# Antibody Fv designs against the ifd-1 LTD domain

A tyrosine, set in a loop among serines and lysines, marks this site on the LTD domain of ifd-1, an intermediate filament protein of *Caenorhabditis elegans*. All structures and binding outcomes here were predicted by computer, not measured.

Target sequence: NTQQFRSYGKGDVKIIEHKDESIVIENSNSYKSKDLSNWKINHYVNGALTGTFILPVATHIHPHEKISIHSLKSPNLMDDIVATQIYSFDFSKNTKTVLLDDVDDEVGWYAHVSYSH

Starting Fv: VH: QVQLVESGGGVVRPGRSLRLSCAASGFTYRVLGENWVRQAPGKGLEWVAYILYDDDRKYYRDSVKGRFTISRDDSKNTLYLQMNSLRTEDTAVYYCARYVRSVSAGRREADEEVVWGLGTTVTVSS VL: DIVMTQSPLSLSVTPGEPASISCRSSQSDDDDDGTLVLDWYLQKPGHSPQLLIYLISNRASGVPDRFSGSGSGTEYTLKISRVEAEDVGVYYCMQEFDGQQTFGQGTKLEIK

The two are predicted to dock like this:
């Protein structure tokens, strides 16, 4: 049972982590915030789109900030953003989570591949 | 409604240490980071230290590096500033400030605010 | 080193008249990708500071719409369209850069 994580990002804002029913997005820029209004998260399980979450208007990610986004299955309404249209970030299967900007251009992705031996 | 209350200030001689505490009470939204900001008598605001809430990254103004340590205890919802080797120029009112984000789930709109404490006075004199 | 220079350092304004406070950053921003972390705070007499504007132009919750922020490059402005008696206090701009935060010197606003 071997797990492989791969990721891609073409800017300062990237998905850096995928763990227990959440993903973490980071802004690596040291002095500028990015406006994530209406950016989108698409979650794929075994190649099939299972949900799309649209980030709230006026969501800003500040320098070095990490934003955790939780699935509906394991919400944390007090501390983090809940992706109400994504039931589960299913860590047990082959998954890919894609970050899109407000005009649907791909910004990056994070993939989990589970290998049986 | 979040309230921040600082404590631990006092009058000390140069070279001594103090530990400031900032206790948070009440309901809060997403905490992004926490600051100590000071204000010398009759002077403007001066940033001292910053700690990111979900990361152990800590930042300090140059004049306090090596002398001051910011830290937090999440189980007590309390921010700390350990101040060692105090100097007369450290004399100020010290405020803690908490940067927060709130998200309206149904409306899909985020908002930001900074919550400030009431301040605690540190006087360093011989 | 970032230096934030405010002008004027003091204002005396008749109620109902506009006010404008500027803040110059020693660090230029000529990249369109993202928004500089530049905020405005008000400290009323005898009180802790309060956030007015964040990220150049976003009003904080509960801040009246007579307050507005703008700017780019090295020059940033806070405007009050109609000054009221409750607006008295010291206004600060603040910029975050590379983990450091720098406040301007403050601008004292007084009535009349």
């Amino acid at each position: 049972n071997t797990q492989q994580f791969r990721s891609y990002g073409k800017g300062d804002v990237k998905i850096i982590e995928h763990k227990d029913e959440s993903i973490v997005i980071e802004n690596s820029n040291s002095y500028k915030s990015k406006d994530l209004s209406n950016w989108k998260i698409n979650h794929y399980v075994n190649g099939a789109l299972t949900g799309t979450f649209i980030l709230p208007v006026a969501t800003h990610i500040h320098p070095h900030e990490k934003i955790s986004i939780h699935s509906l299955k394991s919400p944390n309404l007090m501390d983090d953003i809940v992706a109400t249209q994504i039931y589960s970030f299913d860590f047990s299967k082959n998954t890919k989570t894609v970050l899109l900007d407000d005009v649907d251009d791909e910004v990056g992705w994070y993939a989990h591949v589970s290998y049986s031996h | 409604q979040v309230q921040l209350v600082e404590s631990g200030g006092g009058v000390v001689r140069p070279g001594r240490s103090l530990r400031l505490s900032c206790a948070a009470s009440g309901f809060t939204y997403r905490v992004l980071g926490e600051n100590w900001v000071r204000q010398a008598p009759g002077k403007g605001l001066e940033w001292v230290a910053y700690i990111l809430y979900d990361d152990d990254r800590k930042y300090y103004r140059d004049s306090v590096k090596g002398r001051f340590t910011i830290s937090r205890d999440d189980s007590k919802n309390t921010l700390y500033l350990q101040m060692n080797s105090l100097r007369t120029e450290d004399t100020a009112v010290y405020y803690c400030a908490r940067y927060v984000r709130s998200v309206s789930a149904g409306r899909r709109e985020a908002d930001e605010e900074v919550v400030w404490g009431l301040g605690t006075t540190v006087t360093v004199s011989s | 080193d970032i230096v934030m220079t405010q002008s004027p350092l003091s204002l005396s304004v008749t109620p109902g008249e506009p006010a404008s406070i500027s803040c110059r950053s020693s660090q230029s921003d000529d990249d369109d990708d993202g928004t500089l972390v530049l905020d405005w705070y008000l400290q009323k007499p005898g009180h802790s500071p309060q956030l007015l504007i964040y990220l150049i132009s976003n009003r904080a919750s509960g801040v009246p719409d007579r307050f507005s922020g703008s700017g780019s490059g090295t020059e940033y402005t806070l405007k009050i369209s109609r000054v009221e008696a409750e607006d008295v206090g010291v206004y600060y701009c603040m910029q975050e850069f590379d983990g450091q935060q720098t406040f301007g010197q403050g601008t004292k606003l007084e009535i009349k």

Binder residues carry HC (heavy chain) or LC (light chain), and unprefixed residues belong to the target. Numbering is sequential along each chain, not an antibody scheme. Each design was built on the best so far, called the template.

## 1. HC L52R, HC R101S, HC A110G

Engineered into the template, these swaps greatly loosened predicted binding. In CDR-H3, HC R101 had salt-bridged E65 and hydrogen-bonded to the H60 backbone, while HC A110 had paired backbones with V57. HC L52 had only grazed H64. The new binder could not be placed reliably, so the cause remained uncertain. The starting Fv stayed the template.

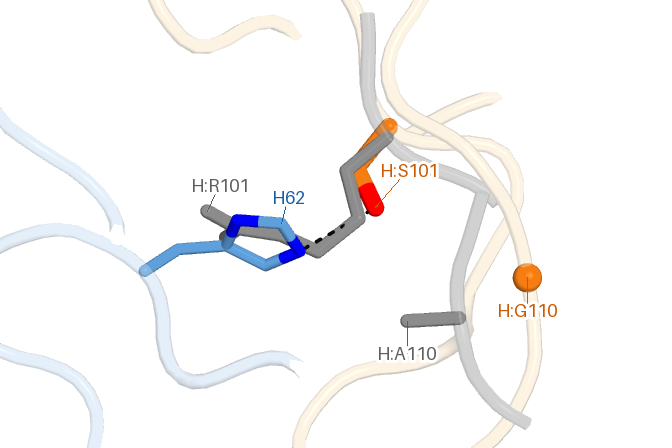
HC R101S and HC A110G near H62, with the old binder laid onto the new pose (old side chains gray, new orange, target residues blue). Dashes in these pictures mark polar contacts in a single prediction; only those that persist from model to model count as bonds in the text.

## 2. LC D33W, LC L36I, LC E96L

This design was predicted to come out far ahead of the template, and replaced it. In CDR-L1, LC D33 had salt-bridged K34 but sat near the like-charged D12. The tryptophan lay against D12, V13, N29, K32 and K34, with a backbone hydrogen bond to K32. LC I36 added K32 to its Y31 contact, and LC L96 reached P63. Broader packing and less repulsion probably helped, though no swap was tested alone.

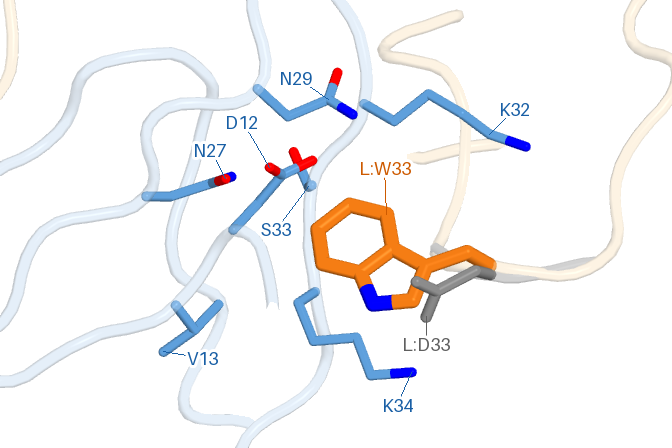
LC D33W among D12, V13, N29, K32 and K34.

## 3. LC W33D, LC L96E

These reversions made the binder bind worse in the prediction and were dropped. LC D33 regained the K34 salt bridge, along with its unfavorable neighbor D12, and LC E96 only skimmed Y31 and P63. The salt bridge apparently could not repay the lost packing.

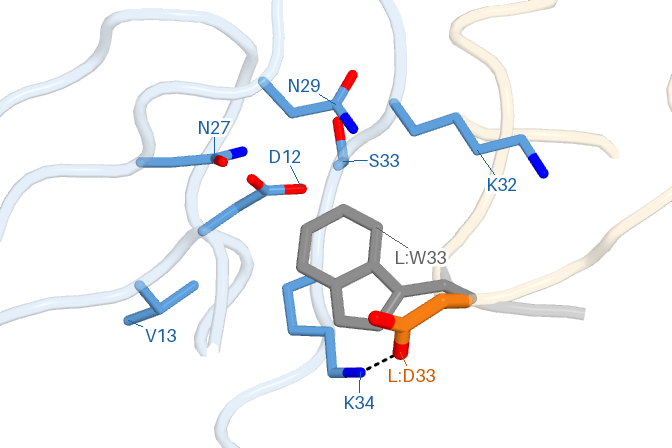
LC W33D with D12, K32 and K34.

## 4. HC D54S, LC F97Y

The binder bearing these swaps was predicted to engage the target slightly more tightly, and became the template. In CDR-H2, HC D54 had hardly reached K66, whereas the serine rested against it and hydrogen-bonded to its backbone. A close approach between the acidic HC D55 and E26 also disappeared. LC Y97 kept the Y31 contact, so the contacts hinted at a heavy-chain contribution without proving it.

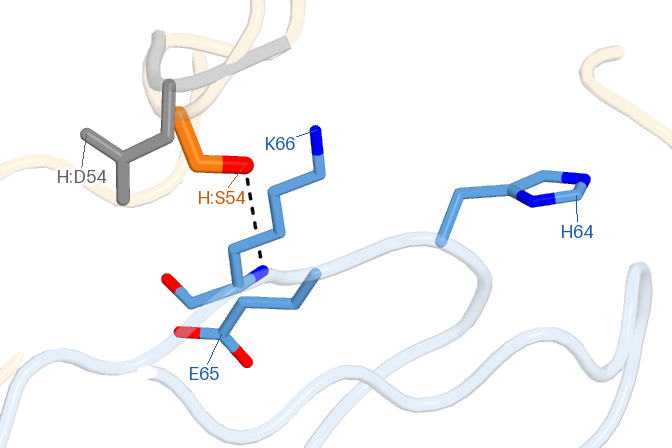
HC D54S beside H64, E65 and K66.

## 5. HC E112S, LC V37Y

Built into the template, this pair left predicted binding about the same and was not kept. HC S112 retained the hydrogen bond to H62 but not the packing. LC Y37 stayed on P63, added H62 and paired backbones with Y31. The pose shifted, costing hydrogen bonds to the H60 and K66 backbones, so gains and losses may have cancelled.

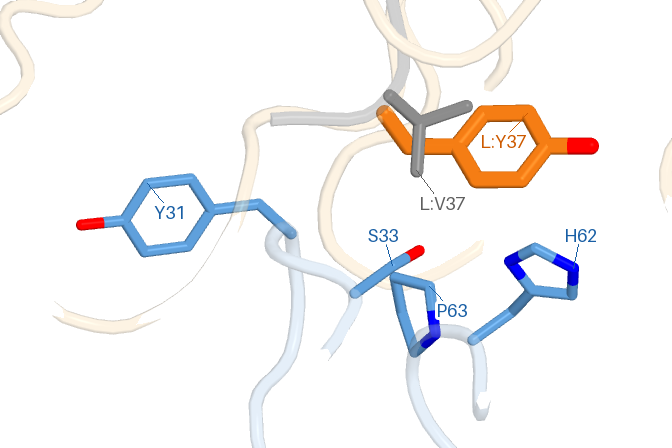
LC V37Y with Y31, S33, H62 and P63.

## 6. LC D29Q, LC Y97S

This design was expected to finish about level with the template, which stayed. LC position 29 exchanged its K32 salt bridge for packing on the same lysine. LC S97 only brushed S30 and Y31, where the ring had leaned on Y31. Neither that charge nor that ring appeared essential.

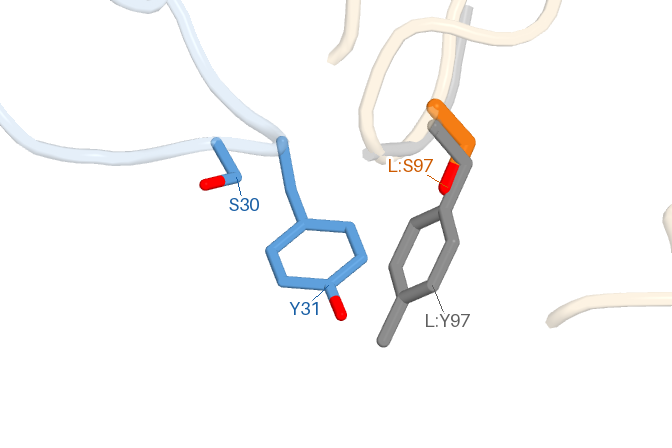
LC Y97S next to S30 and Y31.

## 7. HC R30Y, HC R101V, HC R108F

Replacing these arginines made computed binding far worse, and the template stood. HC V101 lost both the E65 salt bridge and the bond to the H60 backbone. HC Y30 lay against I67, D79 and D80 but gave up a hydrogen bond to the D79 backbone. HC F108 preserved the backbone pairing with V57. Losing HC R101, as in design 1, was a plausible but unisolated cause.

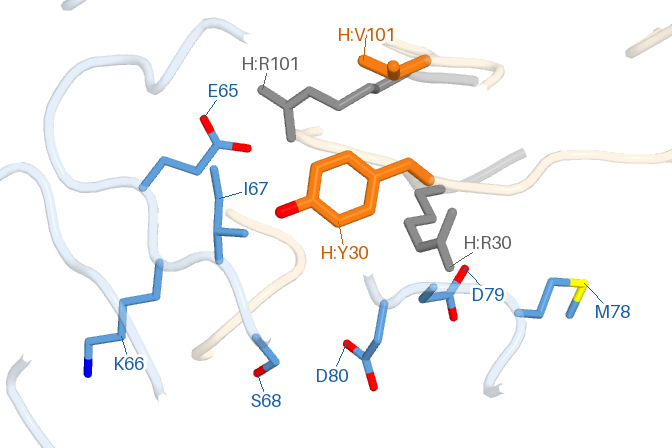
HC R30Y and HC R101V with E65, I67, D79 and D80.

## 8. HC R108V, LC I36N

With these swaps, the binder was modelled to engage about as tightly as the template, and neither was carried forward. HC V108 still paired with V57, a backbone interaction that needs no particular side chain. LC N36 left Y31 but stayed on K32 and hydrogen-bonded to it, perhaps an even trade.

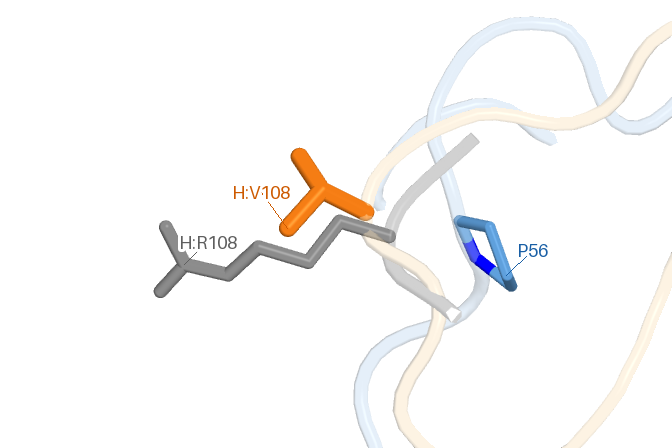
HC R108V near P56.

## 9. HC R108D, LC W33D, LC Y97F

Introduced into the template, these swaps loosened predicted binding and were discarded. HC D108 held on to the V57 backbone, and LC F97 still met Y31. LC D33, however, offered just a K34 salt bridge in place of the tryptophan's broad contact. As in design 3, losing that large ring was the likeliest explanation.

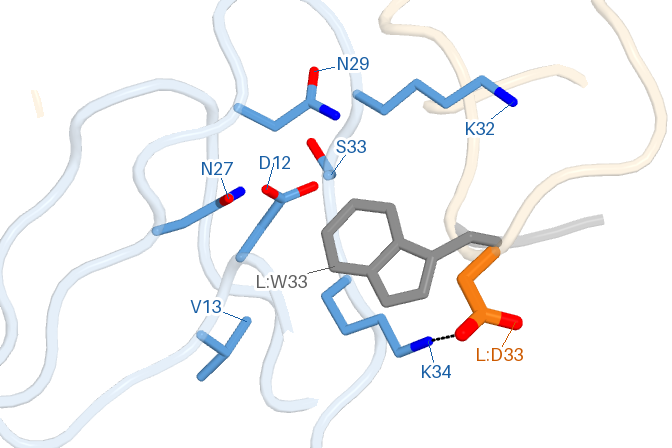
LC W33D alongside D12, V13, N29 and K34.

## 10. HC Y99R, LC L96E

This design came out slightly ahead in the prediction and became the template. In CDR-H3, HC Y99 had scarcely met H62, while the flexible arginine settled against it. HC R101 also gained contact with I67. LC E96 gave up most of the P63 contact, suggesting that the leucine had mattered little in designs 2 and 3.

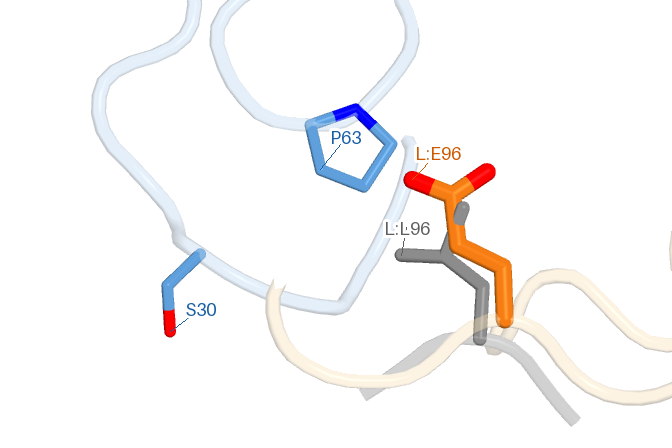
LC L96E with S30 and P63.

## 11. HC R30K, HC E109K, LC L55T

These swaps made no appreciable difference to predicted binding and were not adopted. HC K30 kept the arginine's D80 salt bridge and K66 backbone bond, and added a bridge to E65, so lysine seemed to suit this acidic patch too. HC K109 made no lasting contact where the glutamate had made little. LC T55 lost the leucine's contact with H60.

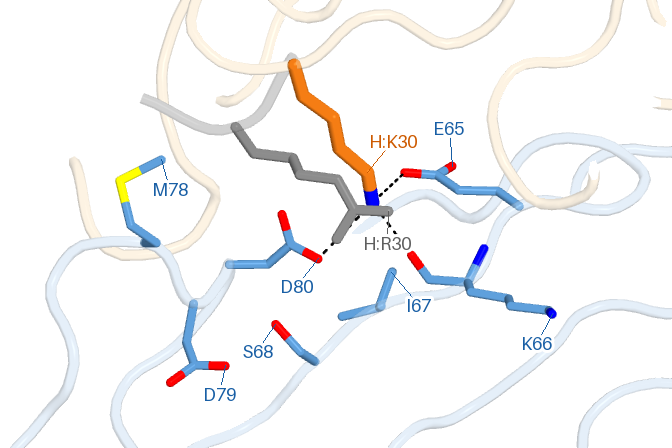
HC R30K with E65, K66, D79 and D80.

## 12. HC R30N, HC E112Y

The binder carrying this pair was predicted to engage less tightly than the template, which was retained. The shorter, neutral HC N30 touched D80 and bonded to its backbone, but lost the salt bridge and the K66 bond. HC Y112 met H62 much as the glutamate had, yet HC L32 and HC R99 lost their contacts with that histidine. Either the missing charge or crowding at H62 could have been responsible.

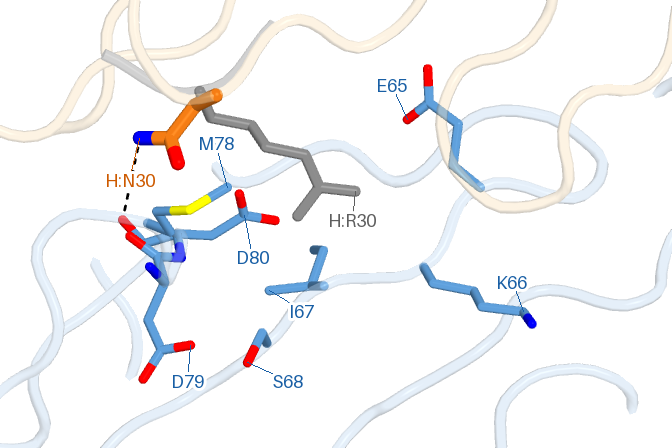
HC R30N near K66, D79 and D80.

## 13. HC R108V, LC I36D

Placed in the template, these swaps weakened computed binding and were left behind. HC V108 kept the V57 pairing but lost the arginine's contacts with I54 and the L55 backbone. LC D36 salt-bridged K32, while LC D29 and LC W33 lost their polar bonds to it. Since the valine had been tolerated in design 8, competition for K32 was a possible cause, although the templates differed.

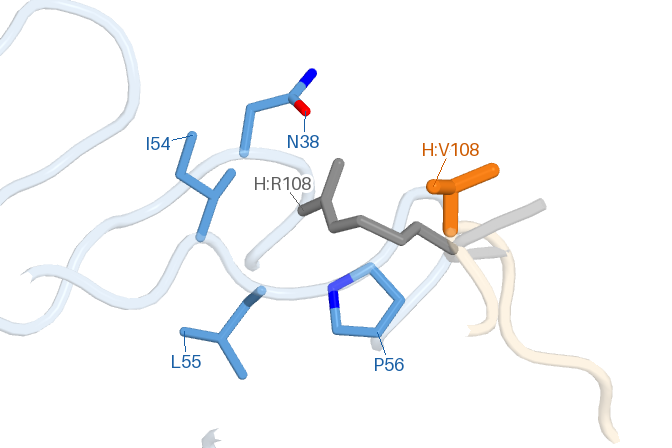
HC R108V with N38, I54, L55 and P56.

## 14. HC Y29I, HC L32H, HC R57Q

This design was predicted to fall far behind the template and was rejected. HC L32 had rested on H62 and E65, whereas the histidine met D79 in a shifted pose. HC Q57 bonded to the H64 backbone instead of packing against that residue. HC position 29 had no stable contact before or after. The shift may explain the drop, as HC S54 left K66 and HC R99 left H62.

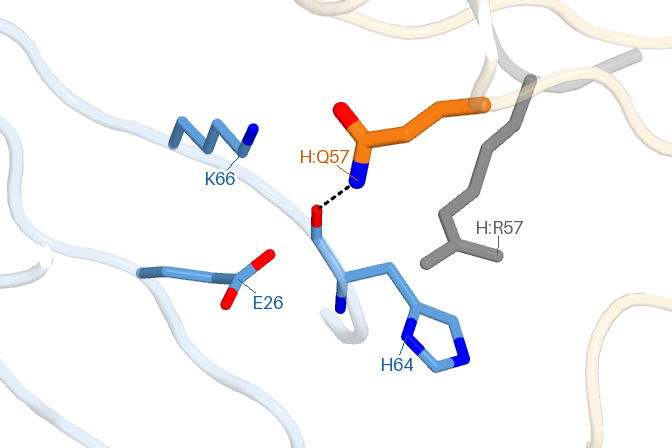
HC R57Q with E26, H64 and K66.

## The resulting binder

Design 10 was the best overall, with a confidently modelled interface and far better predicted binding than the start. It carried HC D54S, HC Y99R, LC D33W, LC L36I and LC F97Y.

Final Fv: VH: QVQLVESGGGVVRPGRSLRLSCAASGFTYRVLGENWVRQAPGKGLEWVAYILYSDDRKYYRDSVKGRFTISRDDSKNTLYLQMNSLRTEDTAVYYCARRVRSVSAGRREADEEVVWGLGTTVTVSS VL: DIVMTQSPLSLSVTPGEPASISCRSSQSDDDDWGTIVLDWYLQKPGHSPQLLIYLISNRASGVPDRFSGSGSGTEYTLKISRVEAEDVGVYYCMQEYDGQQTFGQGTKLEIK

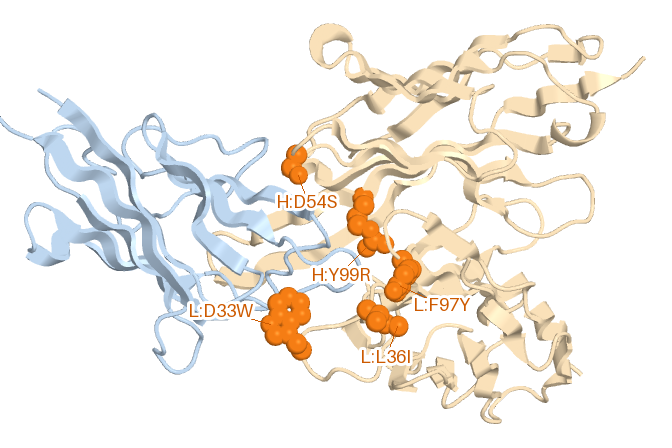
The final complex, with the target pale blue, the binder pale orange and side chains that differ from the start as orange spheres.

## What the target wants

Because swaps always came in groups, these preferences are inferences. The predictions favored tryptophan at LC 33, covering the surface around D12, K32 and K34. On the heavy chain they favored arginine at HC 101 facing E65, and arginine or lysine at HC 30 facing D80. Leucine at HC 32 and arginine at HC 57 accompanied the preferred pose, while serine at HC 54 against K66 and arginine at HC 99 against H62 came with small gains. HC 108 paired with the V57 backbone whichever side chain was tried, and LC 29 and LC 97 tolerated change.

The predictions argued against aspartate at LC 33 or LC 36, even where it formed a salt bridge, against neutralizing HC 30 or HC 101, and against swaps that pulled the heavy chain away from both H62 and K66.